The target is a helix-turn-helix domain-containing protein from Staphylococcus.

Target sequence: MTKRKNRDLIKFGSIVREHRMNLSLKKDTRSYFLDDRVRQGLIEYEDLSVKTLTNIENGYNLPSLSTLKILSTALEIDFFQLLADVYDYIPRQ

Starting antibody Fv, with the heavy and light chains each numbered sequentially: VH: EVQLVESGGGLVQPGGSLRLSCAASGFTFSRKRMHWVRQAPGKGLEWVSAINAKGDEIYYADSVKGRFTISRDNSKNTLYLQMNSLRAEDTAVYYCARLTFDIINGEVITHVWGQGTLVTVSS VL: DIQMTQSPSSLSASVGDRVTITCQASQDIEDELNWYQQKPGKAPKLLIYDADELQTGVPSRFSGSGSGTDFTFTISSLQPEDIATYYCQQAYDFPRTFGQGTKVEIK

A model of the two together, with the target as the first chain:
């Protein structure tokens, strides 16, 4: 099975990565981000894996609406603002 | 067009001070962590310092701690490096860099480096 | 601080050869490793991020692999324009650190 990047999803994922990086946490890693968000009570351990976050940020996967809601909470951004930020990069097909 | 332009390099005596500036354009500077990276003549890259978007989280390489101070003025889109107690081993080209991706007008923009400014510390 | 040990320090190869450069971290850095290309008189250019992700616009002959502490950078078929110094750099923690660099030349 071959992973393939989507051009719109690269842009979508770059926005998600930018929001994560703008939190300015002690470490920039995805594992630290998720562990930190669980410690802050913003998400549960099962809500989002490092692999899922990596695939979203690197343009391999479009997150579900449920995952996008989890992301908005983890990123400390209003869900509708996050959706507006990524709207133009949601593939139609 | 995304640009980083360093200035303020020059010749300085050991023990002296110098302030570098980096003018940023073409992206939202106030939202980006910024870095200084240096390269001594004929040598490899050495990371020097970073400052977060707000300016309240700052890191230094051990080789410069206590002597160098990174700062930013987001109203002027400018990054600074104040270098004090300069030593011969600080002689290098100093690069300003944005070491993350950005989206500008629907396009993903990679890491951005300036052209560098030379600092020479010599008697 | 995380030390990055890069090898070899230099190499010479013929056009069309496979070139391999390795980078070892002093501790587990997950996949937080970048590879840069630097040509004389120029700023570095990002080729690969997250250990194995090819930057957009970079030719497919460049690749990276590895995770944890051991990383490999490969040019599958060396071209004349690939003459440069290559650096690995960890983005796992502060301070950031670079490998010592590998100068690649054509025979």
């Amino acid at each position: 099975m071959t992973k393939r990047k989507n051009r719109d999803l690269i842009k979508f994922g770059s926005i998600v990565r930018e929001h994560r990086m703008n939190l300015s946490l002690k470490k920039d890693t995805r594992s630290y981000f998720l562990d930190d968000r669980v410690r802050q009570g913003l998400i549960e351990y099962e809500d989002l894996s490092v692999k899922t976050l990596t695939n979203i940020e690197n343009g391999y996967n479009l997150p579900s609406l449920s995952t996008l809601k989890i992301l908005s909470t983890a990123l400390e951004i209003d869900f509708f603002q996050l959706l507006a930020d990524v709207y133009d990069y949601i593939p139609r097909q | 067009e995304v640009q980083l332009v360093e200035s303020g390099g020059g010749l300085v005596q050991p023990g002296g001070s110098l302030r570098l500036s980096c003018a940023a354009s073409g992206f939202t500077f106030s939202r980006k962590r910024m870095h200084w990276v240096r390269q001594a003549p004929g040598k490899g890259l050495e990371w020097v310092s970073a400052i977060n978007a707000k300016g309240d989280e700052i890191y230094y390489a051990d080789s410069v701690k206590g002597r160098f101070t990174i700062s930013r003025d987001n109203s002027k889109n400018t990054l600074y490096l104040q270098m004090n107690s300069l030593r011969a081993e600080d002689t290098a080209v100093y690069y300003c860099a944005r070491l993350t991706f950005d989206i500008i007008n629907g396009e993903v923009i990679t890491h951005v480096w300036g052209q560098g400014t030379l600092v020479t510390v010599s008697s | 601080d995380i030390q990055m040990t890069q090898s070899p320090s230099s190499l010479s190869a013929s056009v069309g050869d496979r070139v391999t450069i390795t980078c070892q971290a002093s501790q587990d850095i997950e996949d937080e490793l970048n590879w840069y290309q630097q040509k004389p008189g120029k700023a570095p250019k990002l080729l690969i991020y997250d250990a194995d992700e090819l930057q957009t616009g970079v030719p497919s002959r460049f690749s990276g692999s590895g995770s944890g502490t051991d990383f490999t950078f490969t040019i599958s078929s060396l071209q004349p324009e690939d003459i440069a110094t290559y650096y690995c750099q960890q983005a796992y923690d502060f301070p950031r650190t670079f490998g010592q660099g590998t100068k690649v030349e054509i025979k």

All structures and outcomes here are computed predictions, and none has been confirmed by experiment.

## Mutant 1

Q: Heavy Arg33 forms a salt bridge with target Asp28. Light Glu53 pairs with target Lys5, packs against Asn58 and Tyr60, and hydrogen-bonds to Tyr60. Light Tyr92 rests on target Thr29. What follows from heavy Arg33 to His, light Glu53 to Ser and light Tyr92 to Asn?

A: The mutant is predicted to be damaging. His33 and Asn92 only graze the target, and Ser53 keeps just a hydrogen bond to target Lys5. Elsewhere, heavy Glu107 loses its salt bridge to target Lys11, while light Asp31 and Asp50 gain bridges to target Arg30 and Arg17. The shorter side chains probably give up more than these shifts recover.

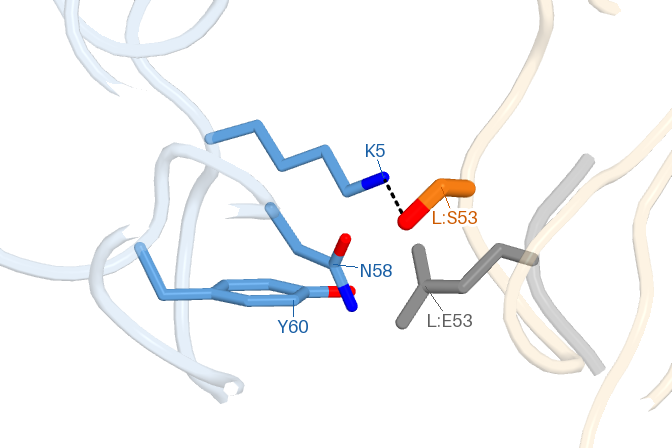
Light Glu53 to Ser near target Lys5, Asn58 and Tyr60, with the old side chain gray, the new one orange and target residues blue. In every panel, a dashed line is a polar contact in that particular model; the text goes by what most predictions agree on, which may be fewer bonds.

## Mutant 2

Q: Light Glu30 hydrogen-bonds to target Ser31, and light Phe94 brushes target Lys26 and Asp28. How do Glu30 to Asp and Phe94 to Tyr fare?

A: The calculation strongly disfavors them and yields no reliable complex. Asp may be too short to reach target Ser31, but the added hydroxyl on Tyr94 could also be responsible.

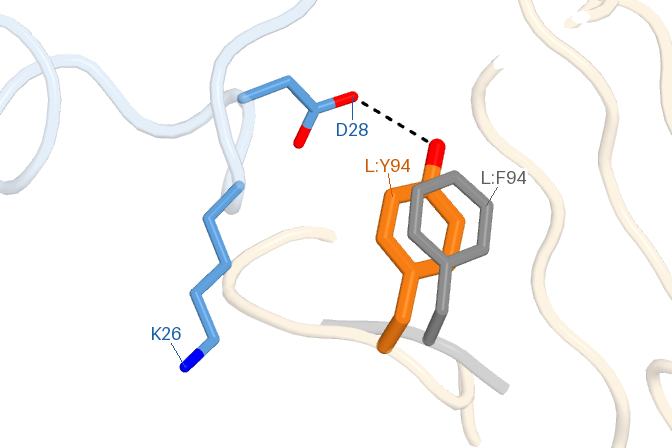
Light Phe94 to Tyr near target Lys26 and Asp28.

## Mutant 3

Q: Heavy Asn52 skims target Ser24, heavy Phe101 packs against target Arg17, and light Glu30 bonds to target Ser31. What about heavy Asn52 to Leu, heavy Phe101 to Trp and light Glu30 to Tyr?

A: These swaps are predicted to be severely deleterious, leaving the docking uncertain. Larger rings might crowd the interface, though no single swap can be blamed.

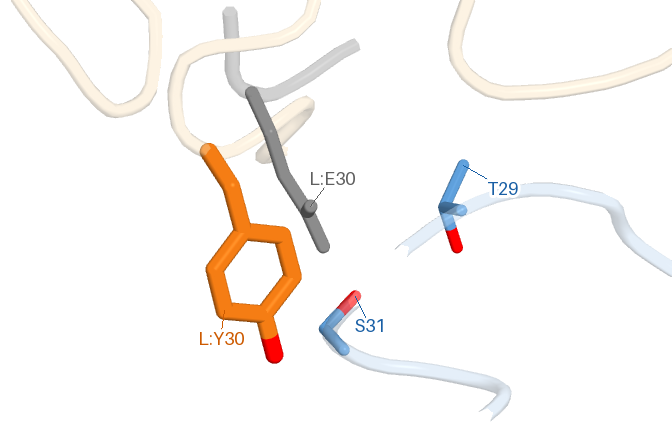
Light Glu30 to Tyr near target Thr29 and Ser31.

## Mutant 4

Q: Heavy Phe101, light Glu32 and light Asp93 lie against target Arg17, Thr29 and Lys27, respectively. What happens with heavy Phe101 to Tyr, light Glu32 to Leu and light Asp93 to Asn?

A: Heavy damage is predicted, and the antibody cannot be placed with confidence. Removing two acids may weaken attraction to this lysine- and arginine-rich surface, although Tyr101 could contribute too.

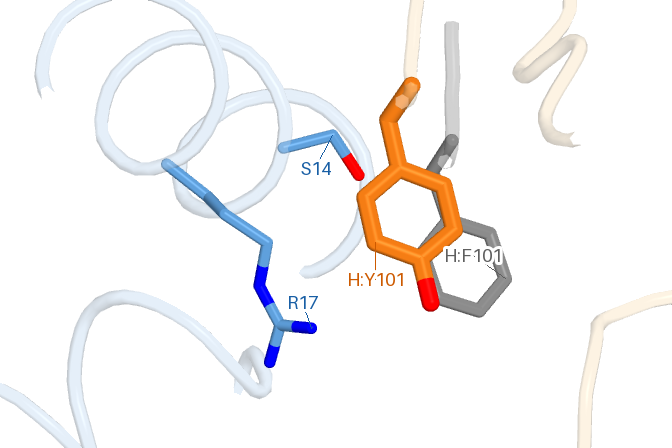
Heavy Phe101 to Tyr near target Ser14 and Arg17.

## Mutant 5

Q: Heavy Asp56 has no lasting target contact, while light Arg96 forms a salt bridge with target Asp28. What is the effect of heavy Asp56 to Ser with light Arg96 to Tyr?

A: The pair is predicted to be advantageous and enters the parent sequence. Ser56 makes no lasting contact either, and Tyr96 only grazes target Asp28, so the contacts do not explain the gain. The lost bridge may be dispensable because heavy Arg33 also pairs with that aspartate.

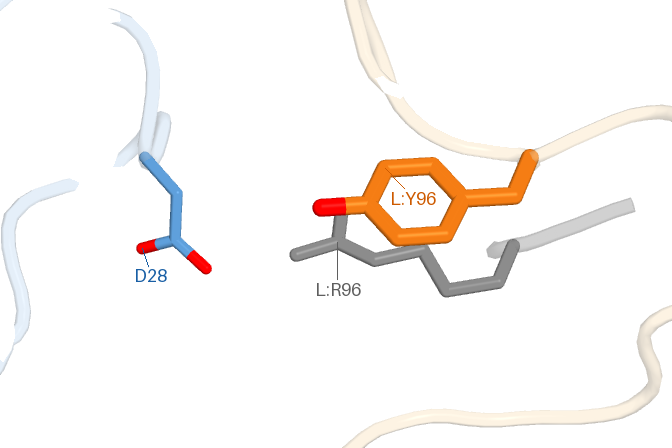
Light Arg96 to Tyr near target Asp28.

## Mutant 6

Q: Light Tyr49, a framework residue, hydrogen-bonds to target Lys5 in the starting design, and light Ala91 sits at the edge of target Thr29. How do Tyr49 to Trp and Ala91 to Lys compare with the parent sequence?

A: They are disfavored by the calculation. Trp49 lacks the hydrogen bond and merely brushes target Arg17 and Asn58, while Lys91 puts a positive charge near target Arg30. Either the missing bond or the repulsion could account for the decline.

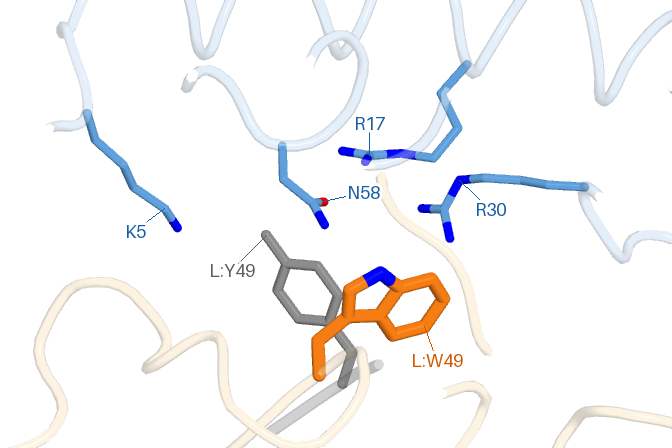
Light Tyr49 to Trp near target Lys5, Arg17, Arg30 and Asn58.

## Mutant 7

Q: Light Asp31, in CDR-L1, makes faint contact with target Arg30 and Thr54. What does Asp31 to Ile do?

A: This swap is predicted to be beneficial and is carried forward. Ile31 touches the same residues just as lightly, and heavy Glu57 now packs against target Lys26. A nonpolar side chain may be easier to shield from water here, but the local contacts offer no clear reason.

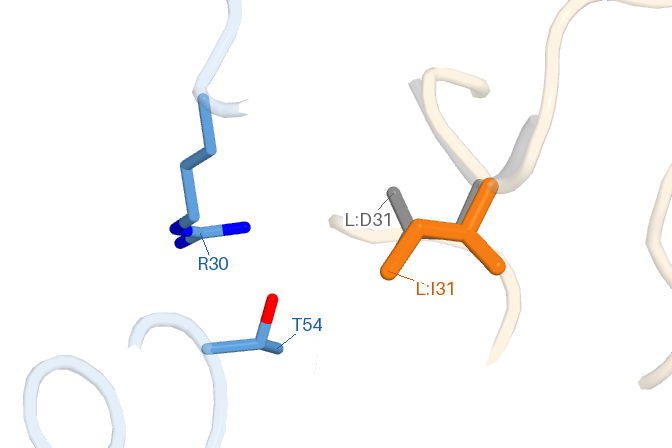
Light Asp31 to Ile near target Arg30 and Thr54.

## Mutant 8

Q: Heavy Glu57 lies against target Lys26. In CDR-H3, heavy Asp102 sits near the like-charged target Glu18, and heavy Ile103 packs on target Lys11, Ser14 and Ile15. What comes of Glu57 to Leu, Asp102 to Glu and Ile103 to Val?

A: The calculation favors the trio, and all three join the parent sequence. Leu57 keeps the Lys26 contact, and Glu102 packs against target Glu18 despite their shared charge. Val103 drops the Lys11 contact, retains the other two and adds a backbone hydrogen bond to Glu18. Heavy Lys32, Ala53 and Val108 gain contacts with target Asn22, Ser24 and Ser14, respectively. The heavy chain seems to sit more snugly, though the credit cannot be divided among the swaps.

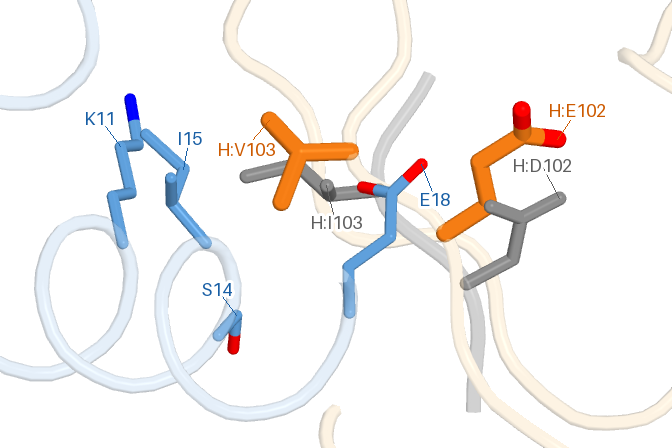
Heavy Ile103 to Val and Asp102 to Glu near target Lys11, Ser14, Ile15 and Glu18.

## Mutant 9

Q: Heavy Gly106 makes a backbone hydrogen bond to target Lys11, and light Phe94 grazes target Lys26. What results from heavy Gly106 to Asn and light Phe94 to Leu?

A: The prediction is strongly deleterious. Asn106 keeps the backbone bond and adds packing and a hydrogen bond with target Tyr89, but Leu94 loses touch with the target. Heavy Ala53, Leu57 and Tyr59 also lose their hold on target Ser24 and Lys26. Releasing that loop probably costs more than the new contact brings.

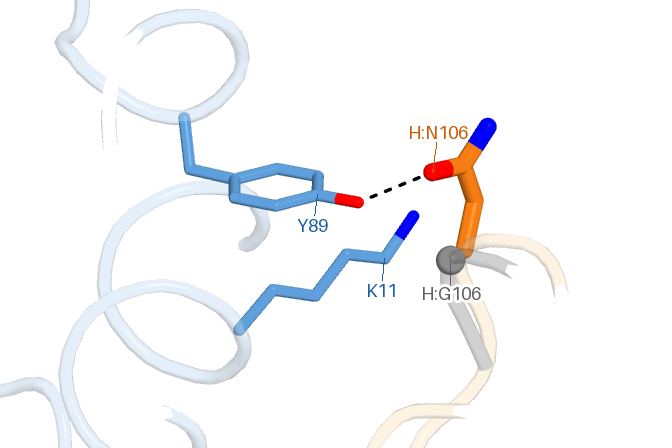
Heavy Gly106 to Asn near target Lys11 and Tyr89.

## Mutant 10

Q: Light Glu30 hydrogen-bonds to target Ser31. What does Glu30 to Arg do on its own?

A: It is predicted to be highly damaging, with no dependable binding pose. Arg cannot accept a hydrogen bond as Glu does, and it brings positive charge toward target Arg30. Together with the Asp and Tyr mutants, this suggests that both reach and acidity matter here.

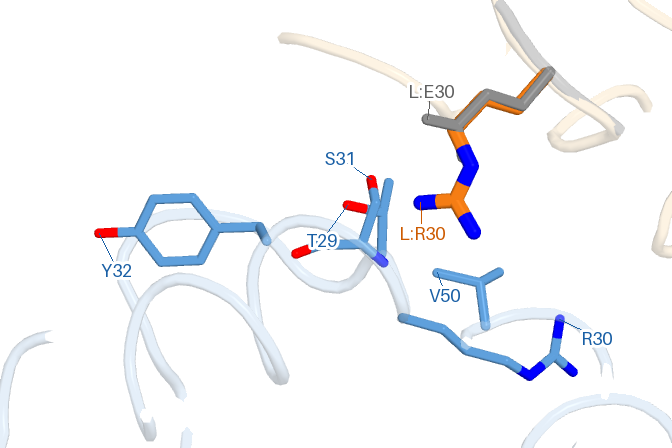
Light Glu30 to Arg, laid onto the parent's pose, near target Thr29, Arg30, Ser31, Tyr32 and Val50.

## Mutant 11

Q: Heavy Val108 packs against target Lys11 and Ser14, and light Glu53 engages target Lys5, Asn58 and Tyr60. How do heavy Val108 to Trp and light Glu53 to Leu fare?

A: The calculation sharply disfavors the pair and settles on no trustworthy arrangement. Leu cannot reproduce the glutamate's salt bridge or hydrogen bond, and Trp may be too bulky against the target helix. Either could be the cause.

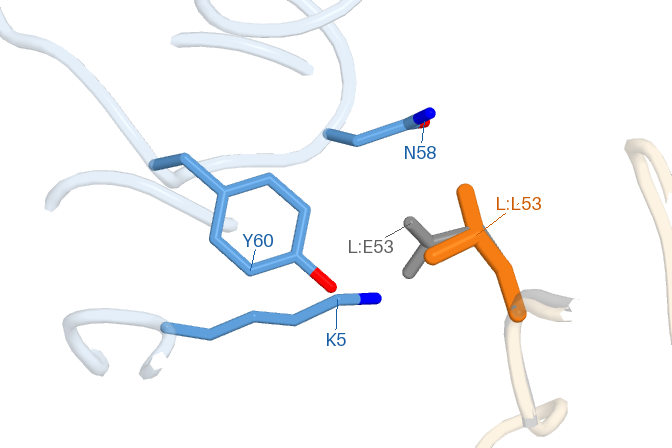
Light Glu53 to Leu, laid onto the parent's pose, near target Lys5, Asn58 and Tyr60.

## Mutant 12

Q: Light Asp50, in CDR-L2, forms a salt bridge with target Arg30 and a hydrogen bond with target Asn58. What is the effect of Asp50 to Glu?

A: The swap is predicted to be deleterious. Glu50 keeps both interactions, and light Tyr96 gains a hydrogen bond to target Asp28. However, heavy Phe101 comes off target Arg17, and heavy Ala53 loses its bond to target Ser24. The extra methylene may nudge the antibody out of its fit.

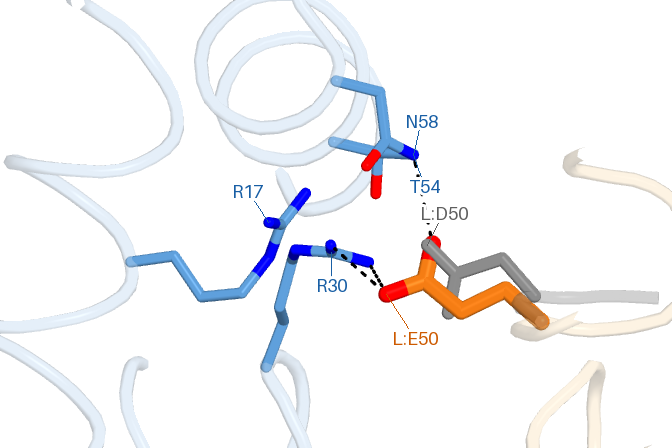
Light Asp50 to Glu near target Arg17, Arg30, Thr54 and Asn58.

## Mutant 13

Q: Heavy Tyr59, in CDR-H2, hydrogen-bonds to the backbone of target Lys26. What follows from Tyr59 to Val?

A: A large loss is predicted from this damaging swap. Val59 makes no lasting target contact, and the bond from heavy Ala53 to target Ser24 also disappears. The tyrosine's length and hydroxyl probably help secure this target loop, and Val offers neither.

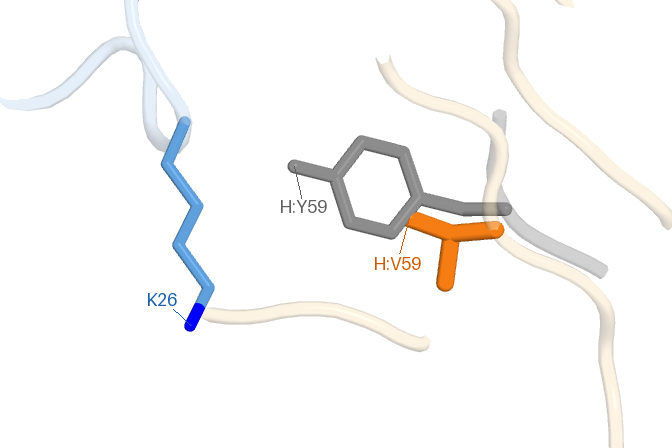
Heavy Tyr59 to Val near target Lys26.

## Mutant 14

Q: Light Ile31 brushes target Arg30 and Thr54, and light Glu32 packs on target Thr29. Light Tyr49 now only skims target Lys5, Arg17 and Asn58. What about Ile31 to Phe, Glu32 to Arg and Tyr49 to Phe?

A: The combination is strongly disfavored, and no convincing complex emerges. Reversing a charge near target Arg30 is a plausible cause, but the two phenylalanines are not tested separately.

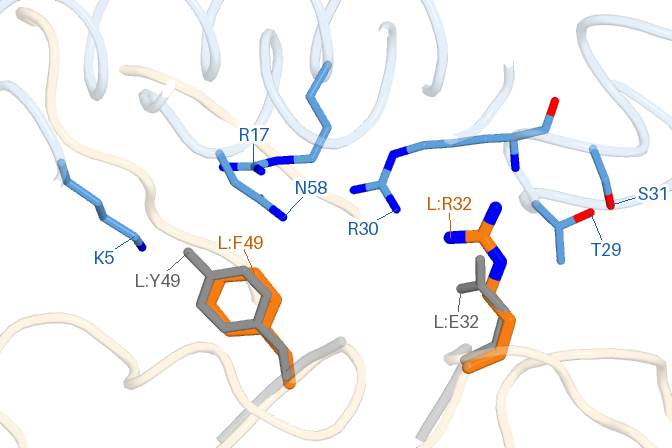
Light Glu32 to Arg and Tyr49 to Phe, laid onto the parent's pose, near target Lys5, Arg17, Thr29, Arg30, Ser31 and Asn58.

## Mutant 15

Q: Heavy Arg31 lightly touches target Asn22 and Ser24, and light Tyr96 grazes target Asp28. How do heavy Arg31 to His and light Tyr96 to Lys fare?

A: They are predicted to be neutral, and the parent sequence stays as it is. His31 brushes only Asn22, and Lys96 restores a salt bridge to Asp28. Light Tyr92 packs on target Thr29, while heavy Ala53 loses its bond to target Ser24. As in mutant 5, a bridge from light position 96 appears optional, though opposing effects could cancel here.

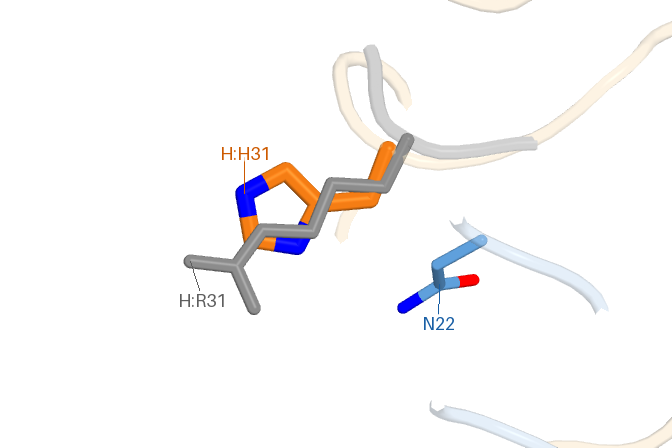
Heavy Arg31 to His near target Asn22.

## Mutant 16

Q: Light Asp50 pairs with target Arg30 and hydrogen-bonds to target Asn58. What does Asp50 to Val do?

A: It is predicted to be very damaging, and the binding pose becomes unreliable. The Val side chain can make neither interaction. Since Glu costs less, charge seems to matter most here, with length refining the fit.

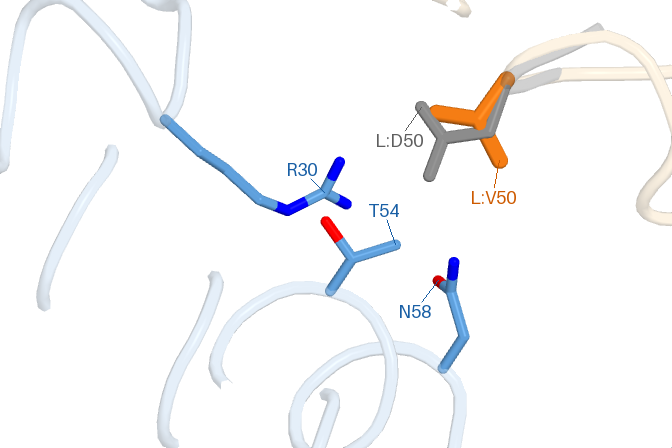
Light Asp50 to Val, laid onto the parent's pose, near target Arg30, Thr54 and Asn58.

## What the predictions favor

The best design is mutant 8, which has a confidently modelled interface and is predicted to be far better than the start. It carries heavy Asp56 to Ser, Glu57 to Leu, Asp102 to Glu and Ile103 to Val, plus light Asp31 to Ile and Arg96 to Tyr.

Final sequence: VH: EVQLVESGGGLVQPGGSLRLSCAASGFTFSRKRMHWVRQAPGKGLEWVSAINAKGSLIYYADSVKGRFTISRDNSKNTLYLQMNSLRAEDTAVYYCARLTFEVINGEVITHVWGQGTLVTVSS VL: DIQMTQSPSSLSASVGDRVTITCQASQDIEIELNWYQQKPGKAPKLLIYDADELQTGVPSRFSGSGSGTDFTFTISSLQPEDIATYYCQQAYDFPYTFGQGTKVEIK

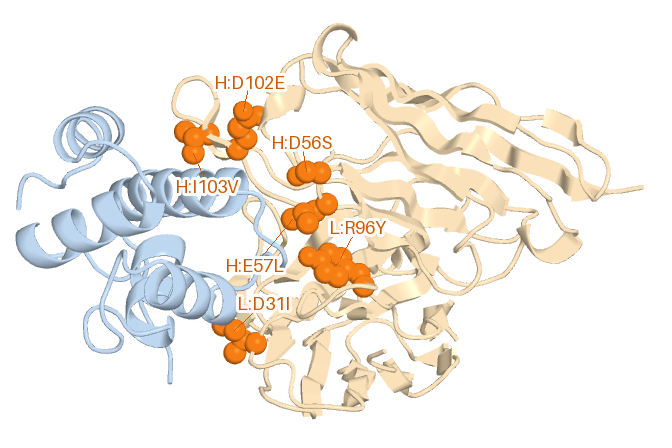
The whole final complex, with the target pale blue, the binder pale orange and side chains that differ from the start as orange spheres.

Single swaps give the clearest guidance. The predictions favor a short acid at light 50 for target Arg30 and Asn58, Glu at light 30 for target Ser31, and Tyr at heavy 59 for the backbone of target Lys26. At light 31, nonpolar Ile is preferred to Asp.

Grouped swaps give weaker support for acids at light 32, 53 and 93, facing target Thr29, Lys5 and Lys27, and for Arg at heavy 33 against target Asp28. Along the target helix from Lys11 to Glu18, the favored design uses Phe at heavy 101, compact valines at heavy 103 and 108, and backbone hydrogen bonds.

The predictions argue against positive charge near target Arg30, bulkier residues in CDR-H3, and swaps that release the target loop around Lys26. An added salt bridge or hydrogen bond does not by itself make a better predicted binder.